The target is a SnoaL-like domain-containing protein from Pseudomonadota: MSDAVTDYDHLLRSNLNRVFNERDPAKREAAIAELFVETPVMFEPTDIVQGRDAISQVAGQLLQKFGADFAFVPIATAVGHHGLARLAWQAGPRGGPVAVTGADVAEIVDGRIARLWVLLDPPT

The starting binder is an antibody Fv: VH: QVQLQESGPGLVKPSQTLSLTCSFSGFSLSTMGDAVGWIRQPSGKGLEWLAHIDWEGGKYYNPSLKSRLTISKDTSKNQVSLKITSVTAADTAVYFCAHMNFLLRVFDYWGQGTLVTVSS VL: DIQMTQSTSSLSASVGDRVTITCRASQSVKGRLNWYQQKPGKAVKLLIYYAKYLQSGVPSRFSGSGSGTDYTLTISSLQQEDFATYFCQQNYTLSLTFGQGTKLEIK

The predicted pose of the binder on its target:
Amino acid sequence: MSDAVTDYDHLLRSNLNRVFNERDPAKREAAIAELFVETPVMFEPTDIVQGRDAISQVAGQLLQKFGADFAFVPIATAVGHHGLARLAWQAGPRGGPVAVTGADVAEIVDGRIARLWVLLDPPT
Amino acid sequence: QVQLQESGPGLVKPSQTLSLTCSFSGFSLSTMGDAVGWIRQPSGKGLEWLAHIDWEGGKYYNPSLKSRLTISKDTSKNQVSLKITSVTAADTAVYFCAHMNFLLRVFDYWGQGTLVTVSS
Amino acid sequence: DIQMTQSTSSLSASVGDRVTITCRASQSVKGRLNWYQQKPGKAVKLLIYYAKYLQSGVPSRFSGSGSGTDYTLTISSLQQEDFATYFCQQNYTLSLTFGQGTKLEIK
């Protein structure tokens, strides 16, 4: 049984760029349908987000809250094996100072994100 | 629409405890990235950050005042409270509460402020 | 704590003028510098964050620049509604500090 075909870096970077950086709800929802299982779960520090529609709504609300210039940017190649992957990121104004850093940790099933943990680093 | 409003005693005698309440709407202070802070402005002077409390209940205090400050929240009432113990005339100021975008750490929405005078 | 200094406490200008307000930090704040507007009878308003990024809903005549210890807020063509006091603030450290303010008055 081989899982060597899964490109963890492509998948997790696609999630950042096409879901969590995507302000158009129709484009974001199409990307979620491509990248996530049918019933995904996202874990945030204080909340559990269940389902594709809820993930889209949370991503949109986050982008709206933090302004038009706010973006997540990968800071290293994702590392993954056996259906678990991690991608470190930074966020702030595009091309500007870093406001916050963190990581996405994902459980991958059949090439799609089944569970996603959003981890925020404490302020420094 | 994010809105915040301060309430306080107006007049406080020296050595007493000053209690302030911030009532807000347009956010719940339980959602990732929300925080509420207190800033004061003595007459004719600049702004001084006092404290803030985040969505997780993390508390952050101005180090020079930390021993006298207590911040707390009541998310069911959409309120944040600040207490300042052992007040003196130096604590006379307009007191503001403000929403903080905690990921960017900026105060993006402010109340109108409330004047507190410390006088015998 | 990082001290923030606005050396000009008051500045007079006319509608249509280009106005520059300066702010100096006691040490580098690496672009973590924000600008606020305070008008009598109105809530304080965030204008610029992280030195140069315009807050949503703020007119494009406002801009910010600077790096290290020295930062500026520029109003390219002053309007009647821009007469206010302007404060800088650093959020590079956890101990947030503000400048003393610069009052912009009509000439």

Binder residues carry H: for the heavy chain or L: for the light chain, and target residues have no prefix. Numbering runs sequentially along each chain and follows no antibody scheme. No affinity has been measured here, and both the structures and the binding outcomes are predictions.

The site combines helical residues L62, K65 and F66 with strand residues such as E44, P93, A99, V100 and L120. Loops supply P45 and T46, D69, the stretch from R94 to V98, and the terminal P123 and T124. In the starting design, which serves as the first running best, the heavy chain covers the helical residues, P45, T46 and L120, while the light chain lies mostly along P93 to A99.

Against the running best, L:R32Y likely loses on binding by a wide margin. The CDR-L1 arginine hydrogen-bonds to the backbone of V98, and a rigid tyrosine may be unable to bring a donor to the same spot. The mutant cannot be placed reliably on the target, so that reading rests on the starting structure.

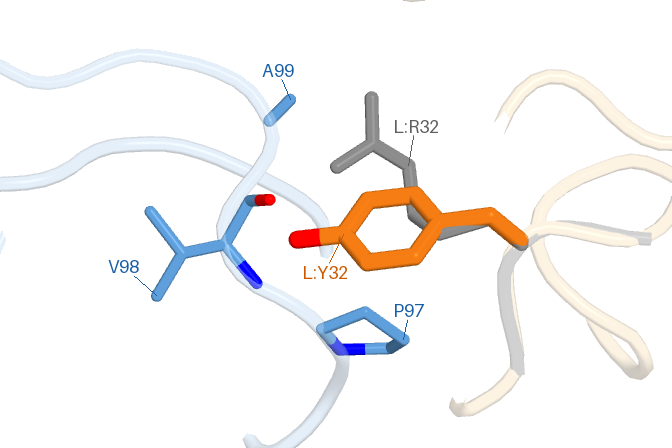
L:R32Y is laid onto the earlier design's pose near P97, V98 and A99, with the old side chain gray, the new one orange and target residues blue. In every panel, a dashed line is a polar contact in that particular model; the description keeps to bonds found in a majority of the models.

With L:R32N, the binder likely ranks far below the running best, and again its orientation on the target is uncertain. Asparagine can donate a hydrogen bond, but it is neutral and much shorter than arginine, so it probably falls short of the V98 backbone.

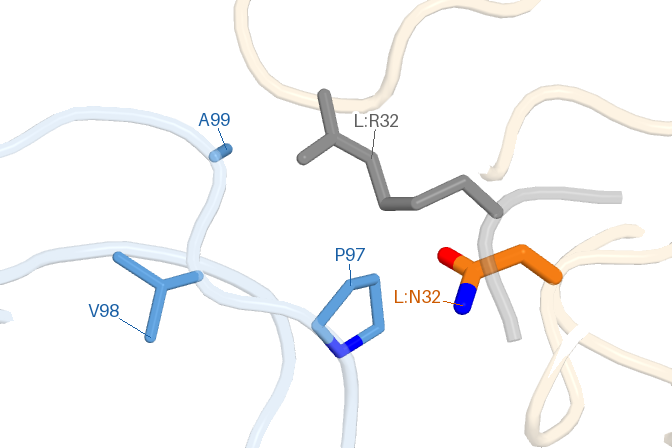
L:R32N is shown beside target residues P97, V98 and A99.

For L:Y53V, the prediction is greatly weakened binding relative to the running best. This CDR-L2 tyrosine rests against D69, P93 and G96 and hydrogen-bonds to the backbones of R94 and G96. There is no trustworthy model of the valine complex, but a glycine-rich loop offers exposed backbone, and valine has neither a flat ring to lay over it nor a hydroxyl to bond with it.

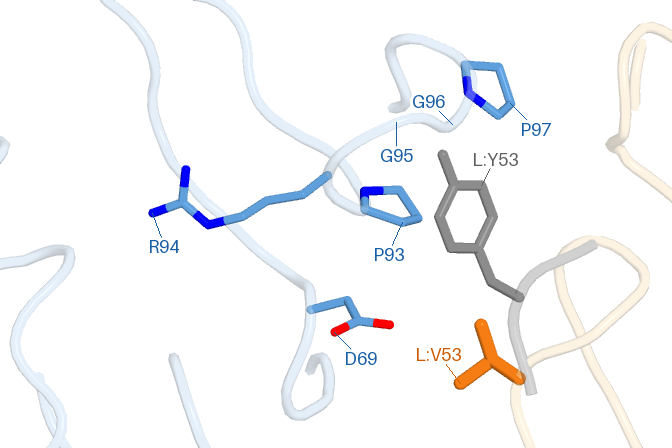
L:Y53V is shown with D69 and the target segment from P93 to P97.

Introduced into the running best, H:L104W produces a large loss in predicted binding. The leucine, in CDR-H3, lies against F70. Tryptophan preserves the hydrophobic character but needs much more room, so crowding is a possibility, although the mutant yields no dependable structure in which to check it.

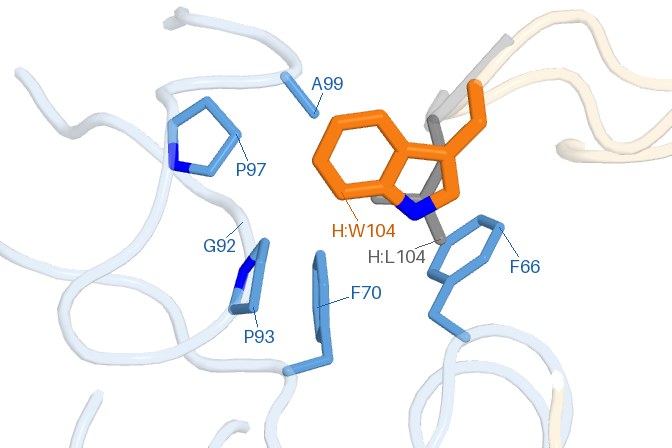
H:L104W appears among F66, F70, G92, P93, P97 and A99.

The double mutant H:W55T with H:R105Y shows a steep fall in predicted affinity and has no well-defined binding mode. In the running best, the CDR-H2 tryptophan covers T46 and L120, whereas the CDR-H3 arginine only grazes P123. Threonine would give up much of that cover and tyrosine removes a charge, but the loss cannot be divided between them.

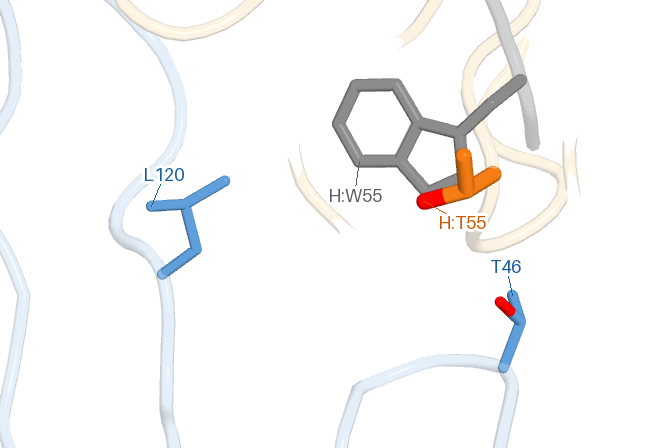
H:W55T is shown next to T46 and L120.

Against the running best, the pair H:L104I and L:R32H likely loses heavily on binding. Isoleucine moves the branch point of the side chain that meets F70, and histidine probably lacks the reach to bond with the V98 backbone. The result agrees with the other replacements of L:R32, though with two mutations and no reliable complex, either could be responsible.

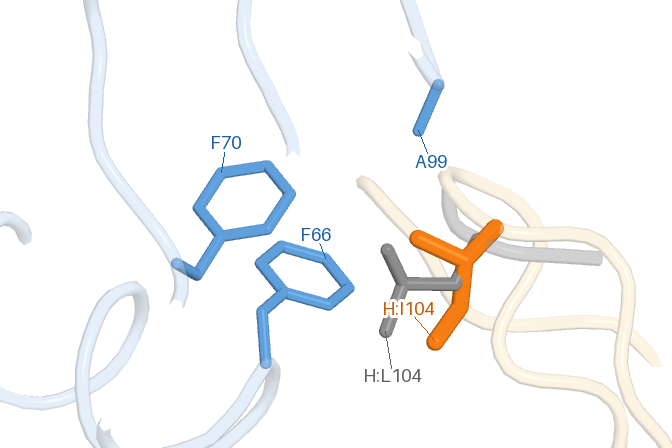
H:L104I is shown with F66, F70 and A99.

With L:Y50V, the Fv likely ranks far below the running best as a binder. The CDR-L2 tyrosine spreads across P93, P97 and A99, and proline rings stack well on aromatic faces. The mutant's placement is unresolved, but valine is presumably too small to span that surface.

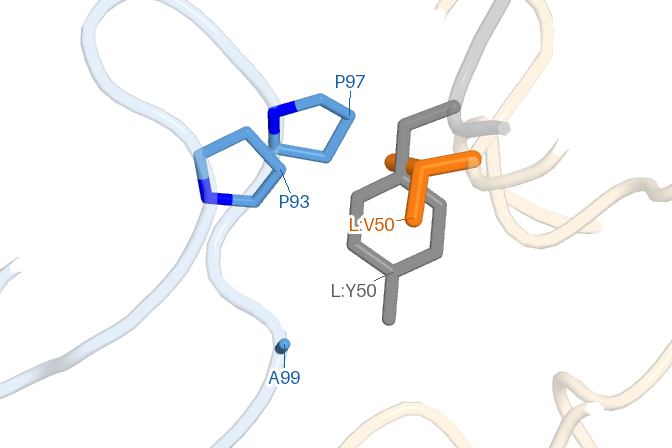
L:Y50V appears alongside P93, P97 and A99.

For L:Y92W, the computed binding is about unchanged relative to the running best. Either ring at this CDR-L3 position merely brushes T124, which suggests that extra aromatic surface has little to engage. Elsewhere, L:Y53 loses its packing and backbone hydrogen bond with G96, at no evident net cost. The mutation is not carried forward.

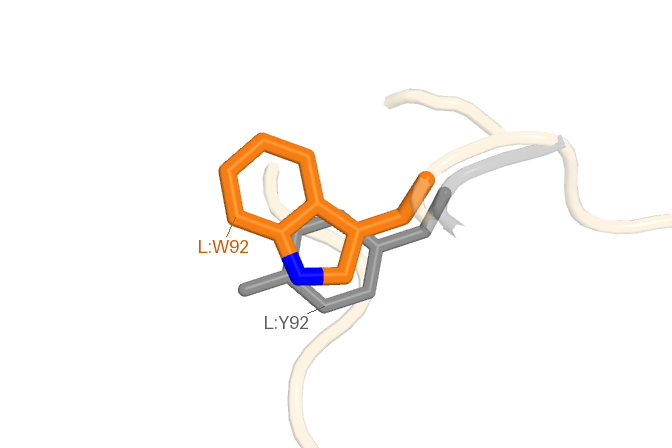
L:Y92W is shown with no target residue close enough to be drawn.

Introduced into the running best, H:L104F is expected to produce a large loss in binding. Phenylalanine might seem a natural partner for F70, which the leucine touches, yet no convincing complex emerges. Taken with the tryptophan result, and less directly the isoleucine one, this suggests that leucine's particular shape matters more than hydrophobicity alone.

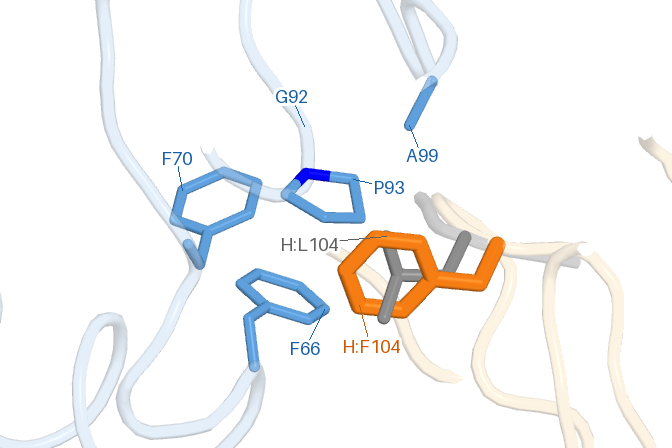
H:L104F is shown among F66, F70, G92, P93 and A99.

The mutant combining H:D34N and H:L103V drops sharply in predicted affinity. In CDR-H1, H:D34 forms a salt bridge with K65 that a neutral amide cannot reproduce. In CDR-H3, H:L103 sits against F66 and V100, where valine would offer less reach. Both are plausible costs, but they are not tested apart, and the mutant's own contacts are uncertain.

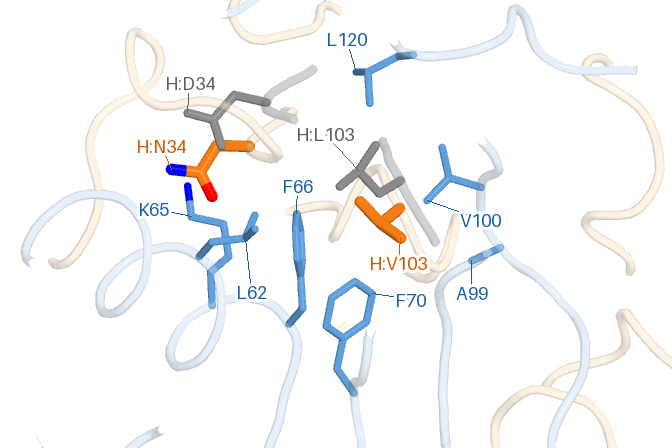
H:L103V and H:D34N are shown with target residues including L62, K65, F66, V100 and L120.

Against the running best, H:R105K likely loses on binding. Lysine keeps the positive charge and the arginine is only at the fringe of P123, yet the mutant cannot be positioned with confidence. The target contacts do not explain this result.

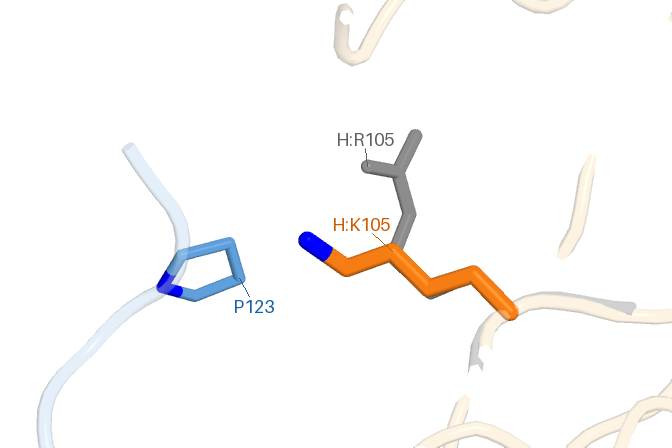
H:R105K is shown near P123.

With H:L103F, the binder likely ranks above the running best. Phenylalanine keeps the leucine's contacts with F66 and V100 and extends to L120. The larger ring appears to fill more of the hydrophobic surface where helix meets strands, and it gives F66 an aromatic neighbour. This mutant replaces the starting design as the running best.

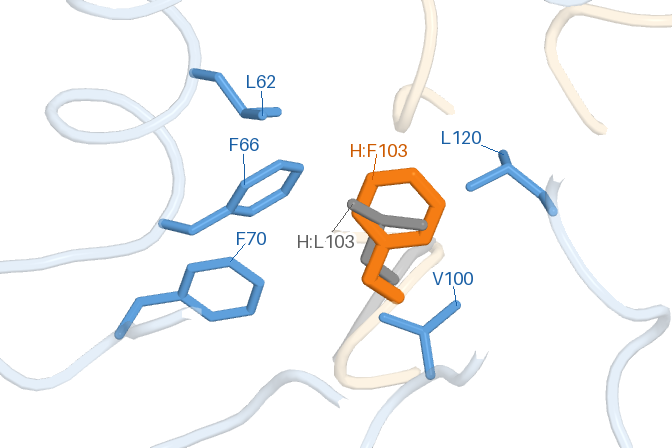
H:L103F appears among L62, F66, F70, V100 and L120.

For H:W55F, made on that background, the prediction is greatly improved binding relative to the running best. Here the tryptophan lies on T46 and L120 and also hydrogen-bonds to T46. Phenylalanine gives up the hydrogen bond, keeps the packing and adds P45, and neighbouring H:E56 now meets P45 as well. The smaller ring may let CDR-H2 settle more closely against the proline, a fit apparently worth more than the lost bond. H:W55F joins H:L103F in the running best.

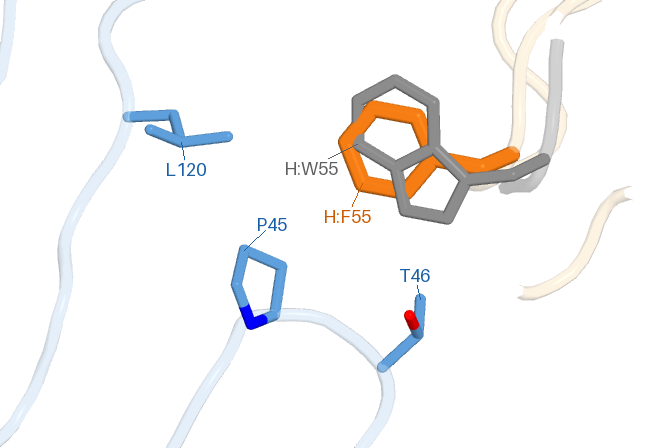
H:W55F is shown with P45, T46 and L120.

Introduced together into the running best, H:E56Q and L:N91V produce a gain in predicted binding. Glutamine leans on P45 just as glutamate does, neither residue at L:91 in CDR-L3 makes a lasting target contact, and H:F55 loses touch with T46. The contacts therefore do not account for the gain. Removing a negative charge near the E44 region could help, as could a change in packing within the Fv, but neither mutation is tested alone. Both are carried forward.

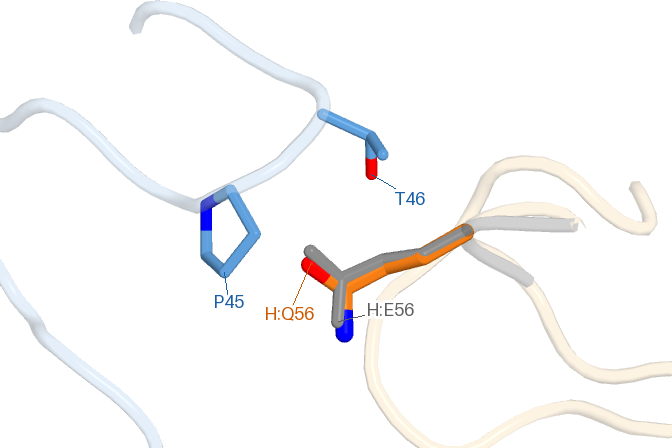
H:E56Q is shown beside P45 and T46.

The mutant H:F103L, which restores the starting residue, has lower predicted affinity than the running best. Leucine still meets F66 and V100 but no longer reaches L120. New contacts of H:M32 with P45 and of H:F55 with T46 evidently do not compensate. Phenylalanine is thus favored over leucine in two backgrounds, each time with the L120 contact, and it stays.

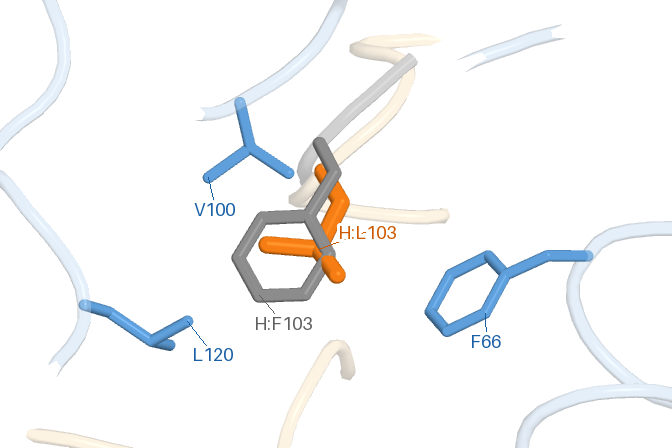
H:F103L is shown with F66, V100 and L120.

Against the running best, H:M32R combined with L:Y49V likely loses on binding. The CDR-H1 methionine lies against E44, L62 and L120, with a backbone hydrogen bond to K65. Arginine retains that bond and the packing with L62 and L120, reaches V118 and forms a salt bridge with E44. In the framework, L:Y49 skims F66, D69 and P93, while valine has no persistent contact. Elsewhere, H:L104 picks up A99 and L:Y53 gains a hydrogen bond to the R94 backbone.

The interface looks richer, so the contacts alone do not explain the loss. Partly burying a charge among hydrophobic residues may cost more than the salt bridge returns, or the framework tyrosine may support the nearby binding loops. The pair cannot distinguish these ideas, and neither mutation is kept.

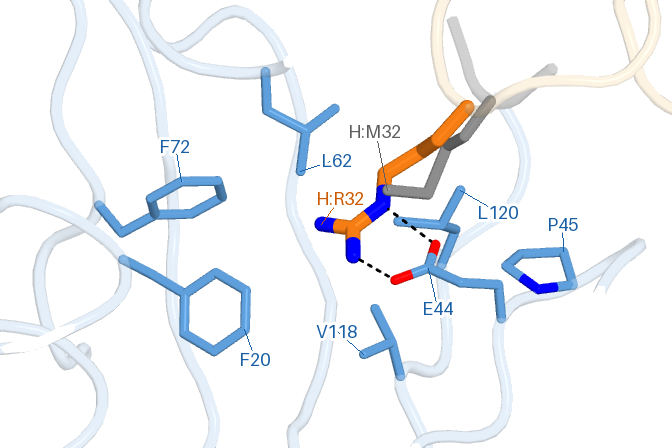
H:M32R appears among target residues including E44, P45, L62, V118 and L120.

With H:Q56T and H:F103V, the binder likely ranks below the running best. Threonine touches T46 in place of P45, and valine keeps F66 and V100 but exchanges L120 for F70. Around them, H:M32 gains P45, H:N101 gains a hydrogen bond to the K65 backbone, and H:F55 gains T46 while losing L120. Reduced cover of L120 would fit the H:F103L result, although the threonine may contribute too. The running best stands.

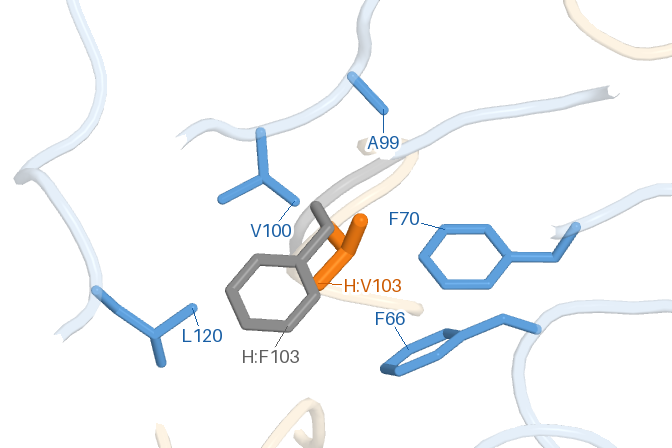
H:F103V is shown with F66, F70, A99, V100 and L120.

The best design overall carries H:W55F, H:E56Q, H:L103F and L:N91V. It has a confidently modelled interface and is predicted to bind far better than the start.

Its sequence is: VH: QVQLQESGPGLVKPSQTLSLTCSFSGFSLSTMGDAVGWIRQPSGKGLEWLAHIDFQGGKYYNPSLKSRLTISKDTSKNQVSLKITSVTAADTAVYFCAHMNFFLRVFDYWGQGTLVTVSS VL: DIQMTQSTSSLSASVGDRVTITCRASQSVKGRLNWYQQKPGKAVKLLIYYAKYLQSGVPSRFSGSGSGTDYTLTISSLQQEDFATYFCQQVYTLSLTFGQGTKLEIK

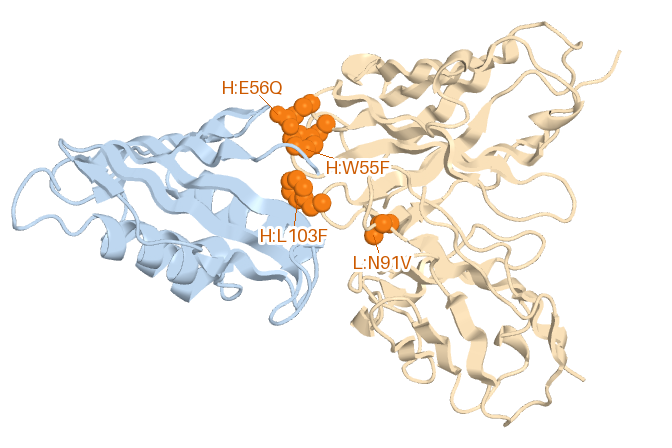
The whole final complex is shown with the target in pale blue, the binder in pale orange and the side chains that differ from the start as orange spheres.

For this target, the predictions favor a heavy chain that covers P45, L62, F66, V100 and L120 with hydrophobic side chains of well-matched size. The clearest preferences are phenylalanine at H:103, where it reaches farther than leucine, and phenylalanine at H:55, where it seems to fit better than tryptophan. H:104 does best as leucine, even though it is not a prominent contact in the final model. Methionine at H:32, aspartate at H:34 opposite K65, glutamine at H:56 and valine at L:91 belong to the favored combination, but the evidence for each comes only from paired mutations.

On the light chain, the predictions favor arginine at L:32 to reach the V98 backbone, and tyrosines at L:50 and L:53 to lie along the surface around P93 and P97. They argue against trading those rings for valine, replacing L:R32, putting an aromatic residue at H:104, or treating lysine as interchangeable with arginine at H:105. A larger ring at the peripheral L:92 brings no expected benefit. Throughout, the fit of a side chain to its patch of the target appears to be a better guide to predicted binding than added bulk or added contacts.